The target was a DUF3024 domain-containing protein from a Gammaproteobacteria bacterium, possibly a single domain of the full protein. Its site combined strand residues, an adjoining loop and nearby helices, presenting aromatic rings, prolines and several charged side chains. The binder was an antibody Fv. All structures and binding effects described here were predicted by computation, and none was measured.

Target sequence: MSVSLLALQRARKQLDVFCAQRNRPGSELFCRVEDSSLVLQYNGQSLVRLEPDGTQWRIFWRREDRSWAPWPHLPVCDDIQRVIDELEQAPLHVHWSR

Starting design: VH: QVQLQQPGAELVKPGASVKLSCKASGYTFADYDYHWVKQRPGRGLEWIGRIFPAPGLIAYNEKFKSKATLQVDKPSSTAYMQLSSLTSEDSAVYYCARLDIDEAMAIDYWGQGTTLTVSS VL: QAVVTQESALTTSPGETVTLTCRSSTGAVTTSNFANWVQEKPDHLFTGLIGGTSYRIPGVPARFSGSLIGDKAALTITGGQTEDEAIYFCALGYYRVYVFGGGTKLTVL

The predicted pose of the binder on its target:
């Protein structure tokens, strides 16, 4: 089943709040919608992708060769807060600045 | 040839620290998740923790949080585990293993293990 | 504080089918536990067999298969061979952490 528009908008809103709390000069983080997927961008680079899969999200991160790989600790979930918790543990300023 | 190379043995005194190494070869080090496992005779396998090099994601077994510290050195393709405040309970064989996040979270390759002996 | 439980020992004969099981203290094992099966042979030789419940790692003989049976993860050896005599560990993932079972000593013949 595809994700409902309401579920997509709710997930987007949670990610928008997370991004806004992290934004500062030289460290711009924002979320956009792409074909029912959610993409987190850091300084213009797409680094995290959430793809709908029924009532769940598949979570991907971007390798240095620009391919998408499953998030190691959380490849799938039904709760966006789990994704936010993973992102808060990641050293975004070190990994994401590359 | 995928390989995870570990020193065969380490002998240390109680109270000291030791840093065990796991050198990867034959593949792109940063694309994989590295797990550490303790084996003592009659006690099976104990999972210690994991580290994924690219974002530096780390998780520990609560039992080992104050004992083990995981690190990676991407330039040398080496994963490390430091064990602190050693006691005889830390005498064991320690393995590193690779988990392939692209292939069903499969733990596919194991190092040969390092036998740690803590003896006065 | 999850506890992962396996049979301590099983005996089979060459050509027979045997199934090893892996139970979680927290409830039914699901695909979200990413069950792994690992073989230990003498002299601490560890070989990965199955990941993610049922994914056979490349190079592993086709007689090894992984599945969920009832509330447990299962490793089935179809047409077991004498070289399959080993200790088999399962590992279950709980979010970001893993827990190993106690291992099953499989005796062939």
């Amino acid at each position: 089943m595809s994700v409902s528009l309401l579920a997509l908008q709710r997930a987007r809103k949670q990610l928008d709040v997370f991004c806004a709390q992290r934004n500062r000069p030289g460290s711009e983080l924002f979320c956009r919608v792409e074909d029912s997927s959610l993409v987190l961008q850091y300084n213009g680079q797409s680094l995290v992708r959430l793809e709908p899969d029924g009532t769940q999200w598949r979570i991907f991160w971007r390798r240095e060769d620009r391919s998408w790989a499953p998030w190691p600790h959380l490849p799938v979930c039904d709760d966006i807060q789990r994704v936010i918790d993973e992102l808060e543990q990641a050293p975004l300023h070190v990994h994401w600045s590359r | 040839q995928v390989q995870l190379q570990q020193p065969g043995a380490e002998l240390v005194k109680p109270g000291a620290s030791v840093k065990l190494s796991c050198k990867a070869s034959g593949y792109t080090f940063a694309d994989y998740d590295y797990h550490w496992v303790k084996q003592r005779p009659g006690r099976g396998l104990e999972w210690i923790g994991r580290i994924f090099p690219a974002p530096g994601l780390i998780a520990y077994n609560e039992k080992f949080k104050s004992k083990a510290t995981l690190q990676v050195d991407k330039p040398s393709s080496t994963a490390y585990m430091q064990l602190s405040s050693l006691t005889s309970e830390d005498s064991a064989v320690y393995y590193c293993a690779r988990l392939d996040i692209d292939e069903a979270m499969a733990i596919d390759y194991w190092g040969q293990g390092t036998t740690l002996t803590v003896s006065s | 504080q999850a506890v992962v439980t396996q049979e301590s020992a099983l005996t089979t004969s060459p050509g027979e089918t045997v199934t090893l099981t892996c139970r979680s203290s927290t409830g039914a094992v699901t695909t979200s536990n990413f069950a792994n099966w690992v073989q230990e042979k003498p002299d601490h030789l560890f070989t990965g067999l199955i990941g993610g419940t049922s994914y056979r790692i490349p190079g592993v003989p086709a007689r090894f298969s992984g599945s969920l049976i009832g509330d447990k993860a299962a490793l089935t050896i179809t047409g077991g061979q004498t070289e399959d005599e080993a200790i088999y560990f399962c590992a279950l993932g709980y979010y970001r952490v893993y827990v190993f079972g106690g291992g099953t000593k499989l005796t062939v013949l």

Numbering is sequential along each chain. Binder residues are marked heavy or light, and unmarked residues belong to the target. Each design was built on, and compared with, the best one so far, called the working design.

## Design 1: heavy D31Y, light F34I

In the starting design, heavy D31 in CDR-H1 formed a salt bridge with R63, and light F34 in CDR-L1 rested against P75. With tyrosine and isoleucine in their places, predicted affinity decreased, and the starting design was kept. The complex could not be modelled confidently. A charge pair and an aromatic ring had been removed together, so neither mutation could be blamed alone.

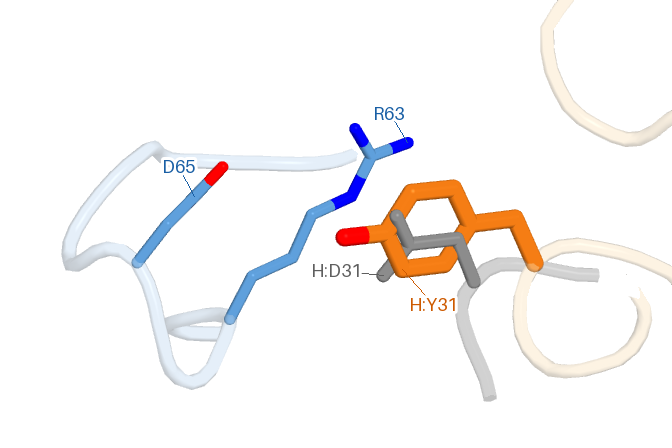
Heavy D31Y near R63 and D65, with the old side chain gray, the new one orange and target residues blue. Each close-up shows one of several predicted models, with close polar atoms joined by dashes; the description keeps to bonds found in a majority of the models.

## Design 2: heavy P55L, heavy M105G

Heavy P55 in CDR-H2 touched H95, while heavy M105 in CDR-H3 lay against P75. This pair of mutations outperformed the start in silico and became the working design. Heavy L55 reached W61, W71, P72 and W96, whereas heavy G105 made no consistent contact. Burying leucine among these nonpolar rings was the likely benefit, although the two mutations were not separated.

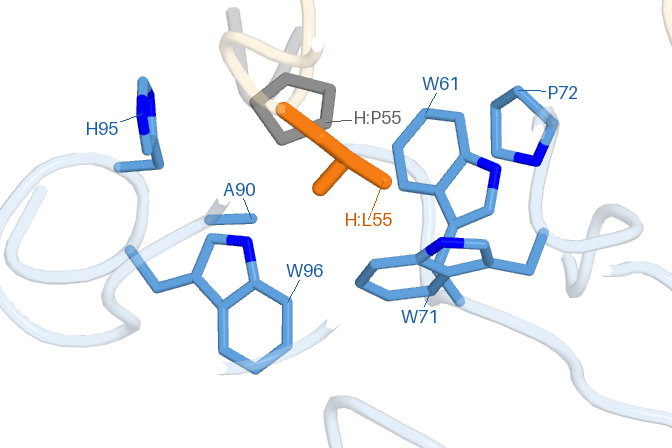
Heavy P55L with W61, W71, P72, A90, H95 and W96.

## Design 3: heavy L55F, heavy D102I

Phenylalanine replaced heavy L55 in the tryptophan cluster, and isoleucine replaced heavy D102, a CDR-H3 salt-bridge partner of R63. Predicted affinity was lower, and both mutations were dropped. Heavy F55 kept the tryptophans and added a backbone hydrogen bond to H95, but lost P72. Heavy I102, like heavy D31, leaned against R63, yet it could not pair with the charge. Either the missing salt bridge or the ring's different fit could have been responsible.

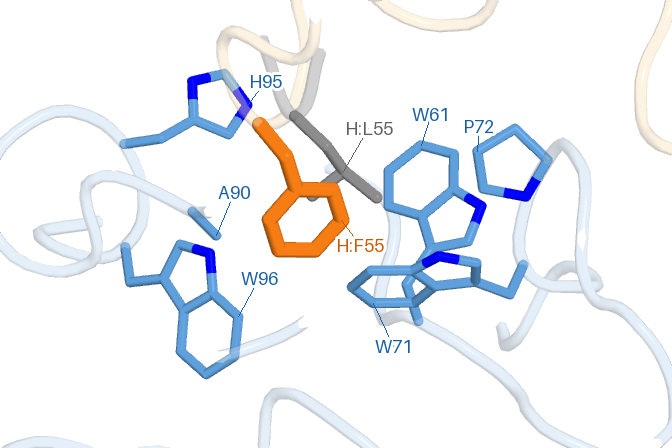
Heavy L55F with W61, W71, P72, A90, H95 and W96.

## Design 4: heavy L55V

Heavy L55, in contact with W61, W71, P72 and W96, was shortened to valine. The mutation was predicted to be damaging, so leucine stayed. No reliable binding arrangement emerged. Because this was the only change, it suggested that hydrophobicity alone was insufficient: valine, shorter and branched nearer the backbone, probably could not fill the same space.

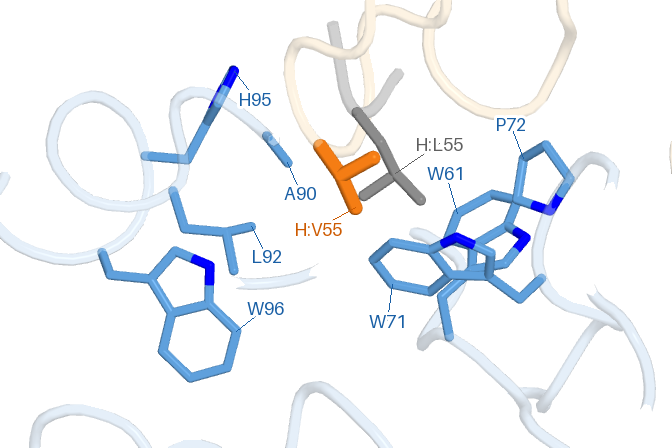
Heavy L55V with W61, W71, P72, A90, L92, H95 and W96.

## Design 5: heavy L55K, heavy I58P

Lysine replaced the same leucine among the tryptophans, and proline replaced heavy I58, a CDR-H2 residue with no lasting target contact. Predicted affinity fell sharply, and the working design stood. The antibody's placement became uncertain. A charge would be costly to bury among nonpolar rings, and proline might also have distorted the binder's backbone.

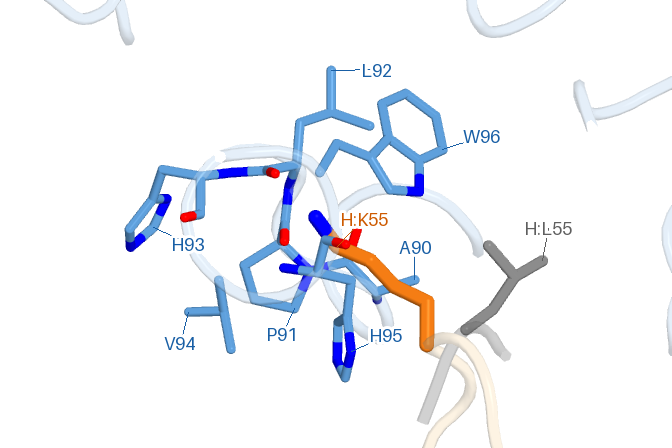
Heavy L55K laid onto the earlier design's pose, with target residues A90 through W96.

## Design 6: heavy E103K

This mutation reversed the charge of heavy E103, a CDR-H3 residue that did not consistently touch the target. Predicted affinity increased, and the lysine was carried forward. It made no regular contact either, so the contacts did not explain the gain. Longer-range electrostatics or a change in loop conformation remained possibilities.

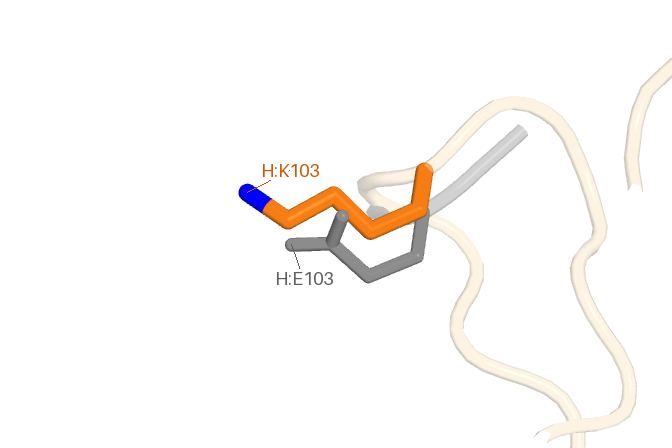
Heavy E103K, with no target residue close enough to be drawn.

## Design 7: heavy L57G, light R96M

Heavy L57 in CDR-H2 sat against P72. Light R96 in CDR-L3 lay alongside H73 and hydrogen-bonded to Q89. Changing them to glycine and methionine was predicted to be severely damaging, and both were rejected. The model gave no trustworthy complex. Glycine offered nothing to cover the proline, and methionine lacked arginine's hydrogen-bond donors, so both chains may have lost a hold on the target.

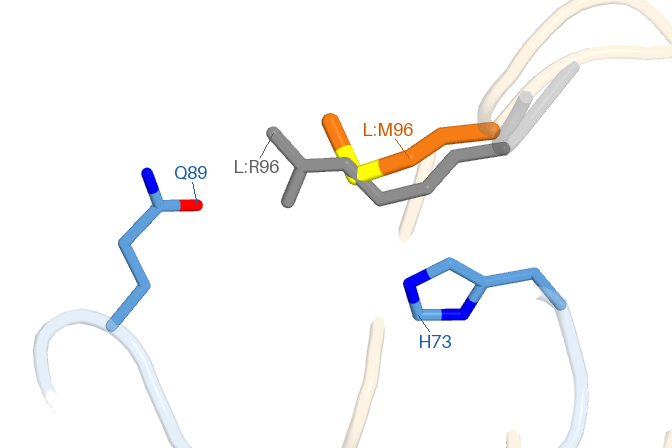
Light R96M laid onto the earlier design's pose, with H73 and Q89.

## Design 8: heavy D31Y, light F34W

Heavy D31, still paired with R63, became tyrosine, and light F34, still against P75, became tryptophan. The combination was predicted to be advantageous and became the working design.

Heavy Y31 lay against W61 and R63 and hydrogen-bonded to the backbone of E64, while light W34 met H73. Heavy D33 and heavy L99 also gained contact with H73, the former with a hydrogen bond, although heavy I101 left W61. Closer enclosure of the histidine plausibly helped. The contrast with design 1 suggested that light position 34 preferred an aromatic ring, but the intervening mutations could also have mattered.

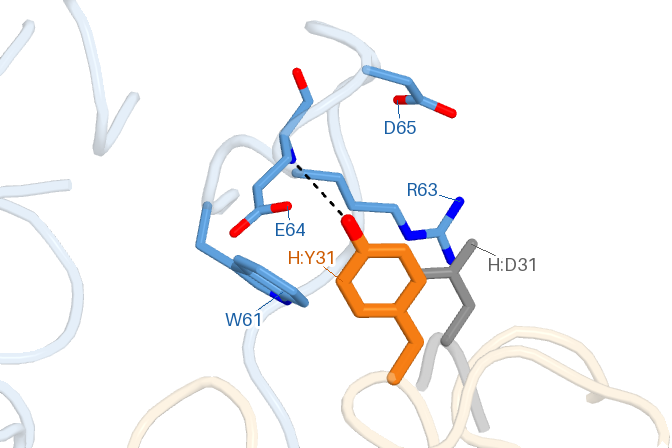
Heavy D31Y with W61, R63, E64 and D65.

## Design 9: heavy G56L, heavy L99N

Heavy G56 in CDR-H2 only grazed Q89, and heavy L99 in CDR-H3 helped enclose H73. With leucine and asparagine at these positions, the design underperformed in silico and was set aside. Heavy L56 reached H95, and heavy R50 gained a hydrogen bond to H73. However, heavy N99 lost touch with the target, and heavy D33, heavy I101 and light W34 no longer pressed against H73. Loosening around the histidine probably outweighed the additions.

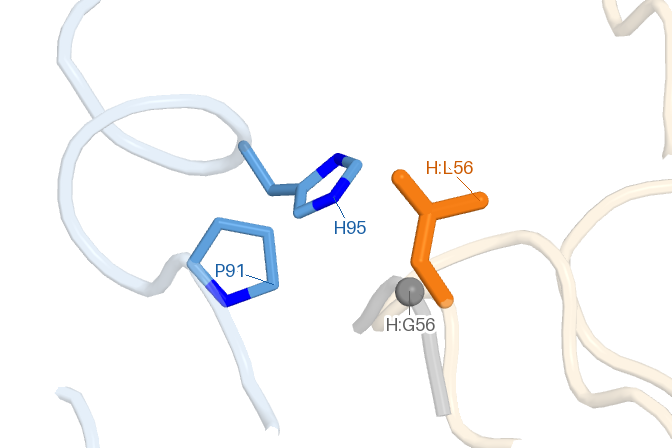
Heavy G56L with P91 and H95.

## Design 10: heavy L57N

Heavy L57, by then touching W71, P72, Q89 and A90, was changed to asparagine. Predicted affinity decreased, so leucine was retained. Heavy N57 hydrogen-bonded to E86 but gave up the leucine's contacts, and light Y95 no longer nestled against E86. An exposed hydrogen bond, competing with water, was apparently a poor trade for nonpolar burial.

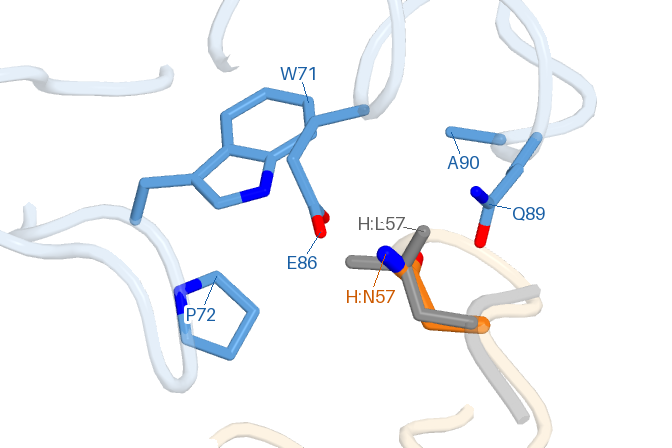
Heavy L57N with W71, P72, E86, Q89 and A90.

## Design 11: heavy G56D, heavy I101L

Aspartate replaced heavy G56 at the fringe of Q89, and leucine replaced heavy I101, which contacted P72 and H73 from CDR-H3. The pair was predicted to be tolerated, with essentially no change, and was not adopted. Heavy D56 touched P91, and heavy L101 kept the isoleucine's partners. Either aliphatic shape seemed adequate there, and the added contact brought no evident benefit.

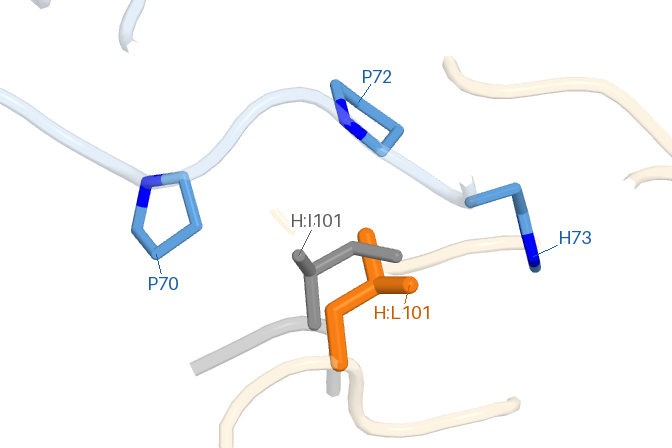
Heavy I101L with P70, P72 and H73.

## Design 12: heavy D102E, heavy G105M

Heavy D102, salt-bridged to R63, was lengthened to glutamate, and heavy G105, which had no regular partner, returned to methionine. Predicted affinity was higher, making this the working design. Heavy E102 preserved the salt bridge and also reached P70. Heavy M105 now met H73 rather than its original partner, P75. Both added contact without sacrificing the charge pair, so either could have contributed.

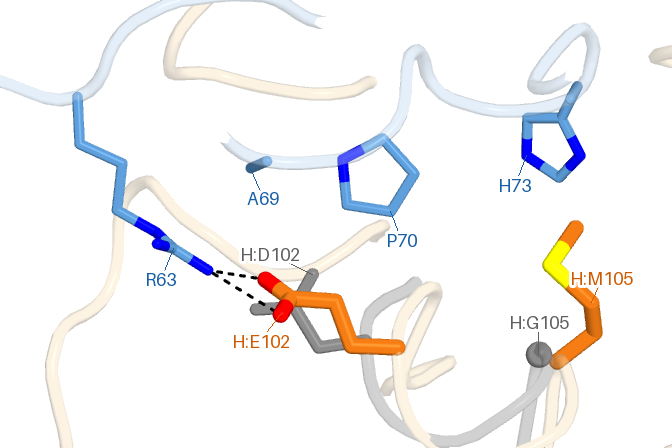
Heavy D102E and heavy G105M with R63, A69, P70 and H73.

## Design 13: heavy E102W, light R96T

Tryptophan replaced heavy E102, the partner of R63 and P70, while threonine replaced light R96, which engaged H73 and Q89. This design underperformed by a wide margin in silico and was discarded. Heavy W102 spread across R63, A69 and P70 without a salt bridge, and light T96 merely brushed E86. Heavy I101 and light W34 also slipped off H73. As in designs 3 and 7, losing these charged side chains looked costly, though neither was ever replaced alone.

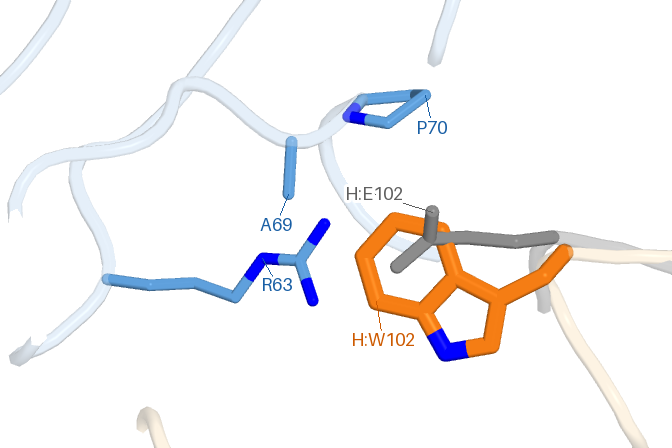
Heavy E102W with R63, A69 and P70.

## Design 14: light Y98A

Light Y98 in CDR-L3, which lay against H73 and hydrogen-bonded to it, was trimmed to alanine. Predicted affinity was about the same, and the working design kept its tyrosine. Light A98 fell out of contact and light W34 lost H73, but the backbone of light Y95 gained a hydrogen bond to that histidine. This replacement bond may have compensated.

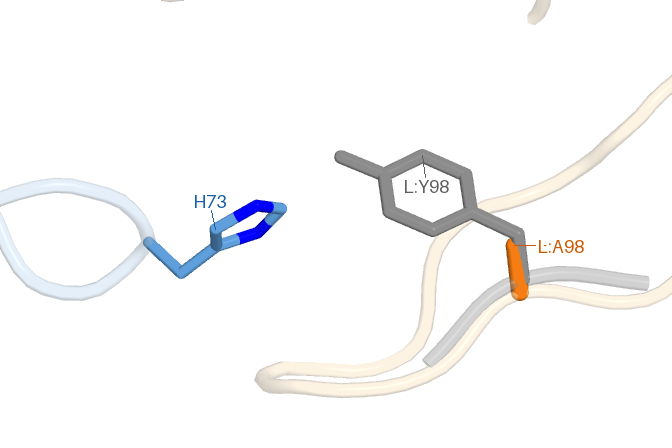
Light Y98A with H73.

## Design 15: heavy F52L, heavy L55S

Heavy F52 in CDR-H2 covered W61 and P72, beside heavy L55 in the tryptophan cluster. When they became leucine and serine, predicted affinity dropped steeply, and neither mutation was kept. No dependable complex was obtained. Losing an aromatic face and introducing a small polar side chain probably left the hydrophobic patch poorly covered.

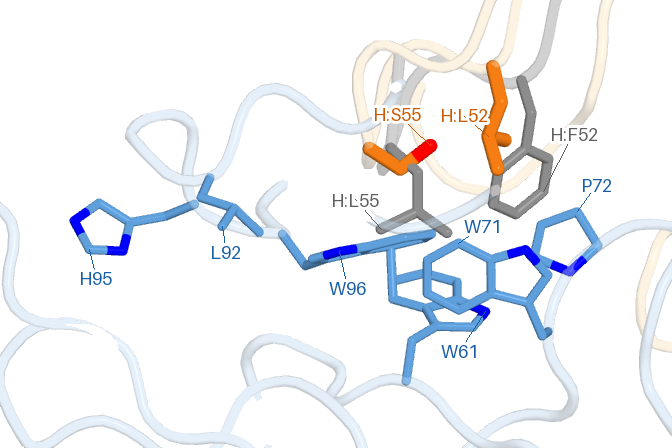
Heavy L55S and heavy F52L with W61, W71, P72, L92, H95 and W96.

## The final design

Design 12 was the best overall, with a confidently modelled interface and much higher predicted affinity than the start. It carried heavy D31Y, P55L, D102E and E103K, together with light F34W.

Final sequence: VH: QVQLQQPGAELVKPGASVKLSCKASGYTFAYYDYHWVKQRPGRGLEWIGRIFPALGLIAYNEKFKSKATLQVDKPSSTAYMQLSSLTSEDSAVYYCARLDIEKAMAIDYWGQGTTLTVSS VL: QAVVTQESALTTSPGETVTLTCRSSTGAVTTSNWANWVQEKPDHLFTGLIGGTSYRIPGVPARFSGSLIGDKAALTITGGQTEDEAIYFCALGYYRVYVFGGGTKLTVL

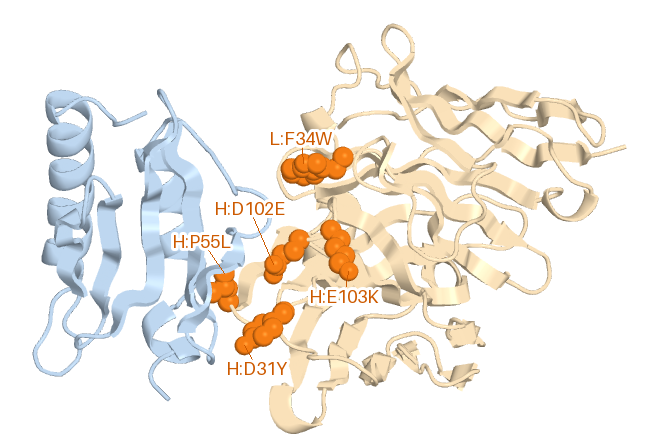
The final complex, with the target pale blue, the binder pale orange and side chains that differ from the start shown as orange spheres.

## What the target favored

The predictions favored nonpolar coverage of W61, W71, P72 and W96, with leucine at heavy 55 and 57 beside phenylalanine at heavy 52. They also favored enclosing H73 with heavy D33, L99, I101 and M105 and light W34, although light Y98 appeared dispensable. R63 was best served by an acidic side chain at heavy 102, with tyrosine at heavy 31 alongside. Light Y95 and light R96 supplied hydrogen bonds to E86 and Q89, and lysine was preferred to glutamate at heavy 103 for reasons the contacts did not reveal.

The models argued against smaller or polar replacements for the CDR-H2 leucines, against removing the charged side chains at heavy 102 and light 96, and against gaining peripheral contacts at the expense of those around H73. The evidence was clearest for heavy 55, 57 and 103, where single mutations isolated the predicted effect.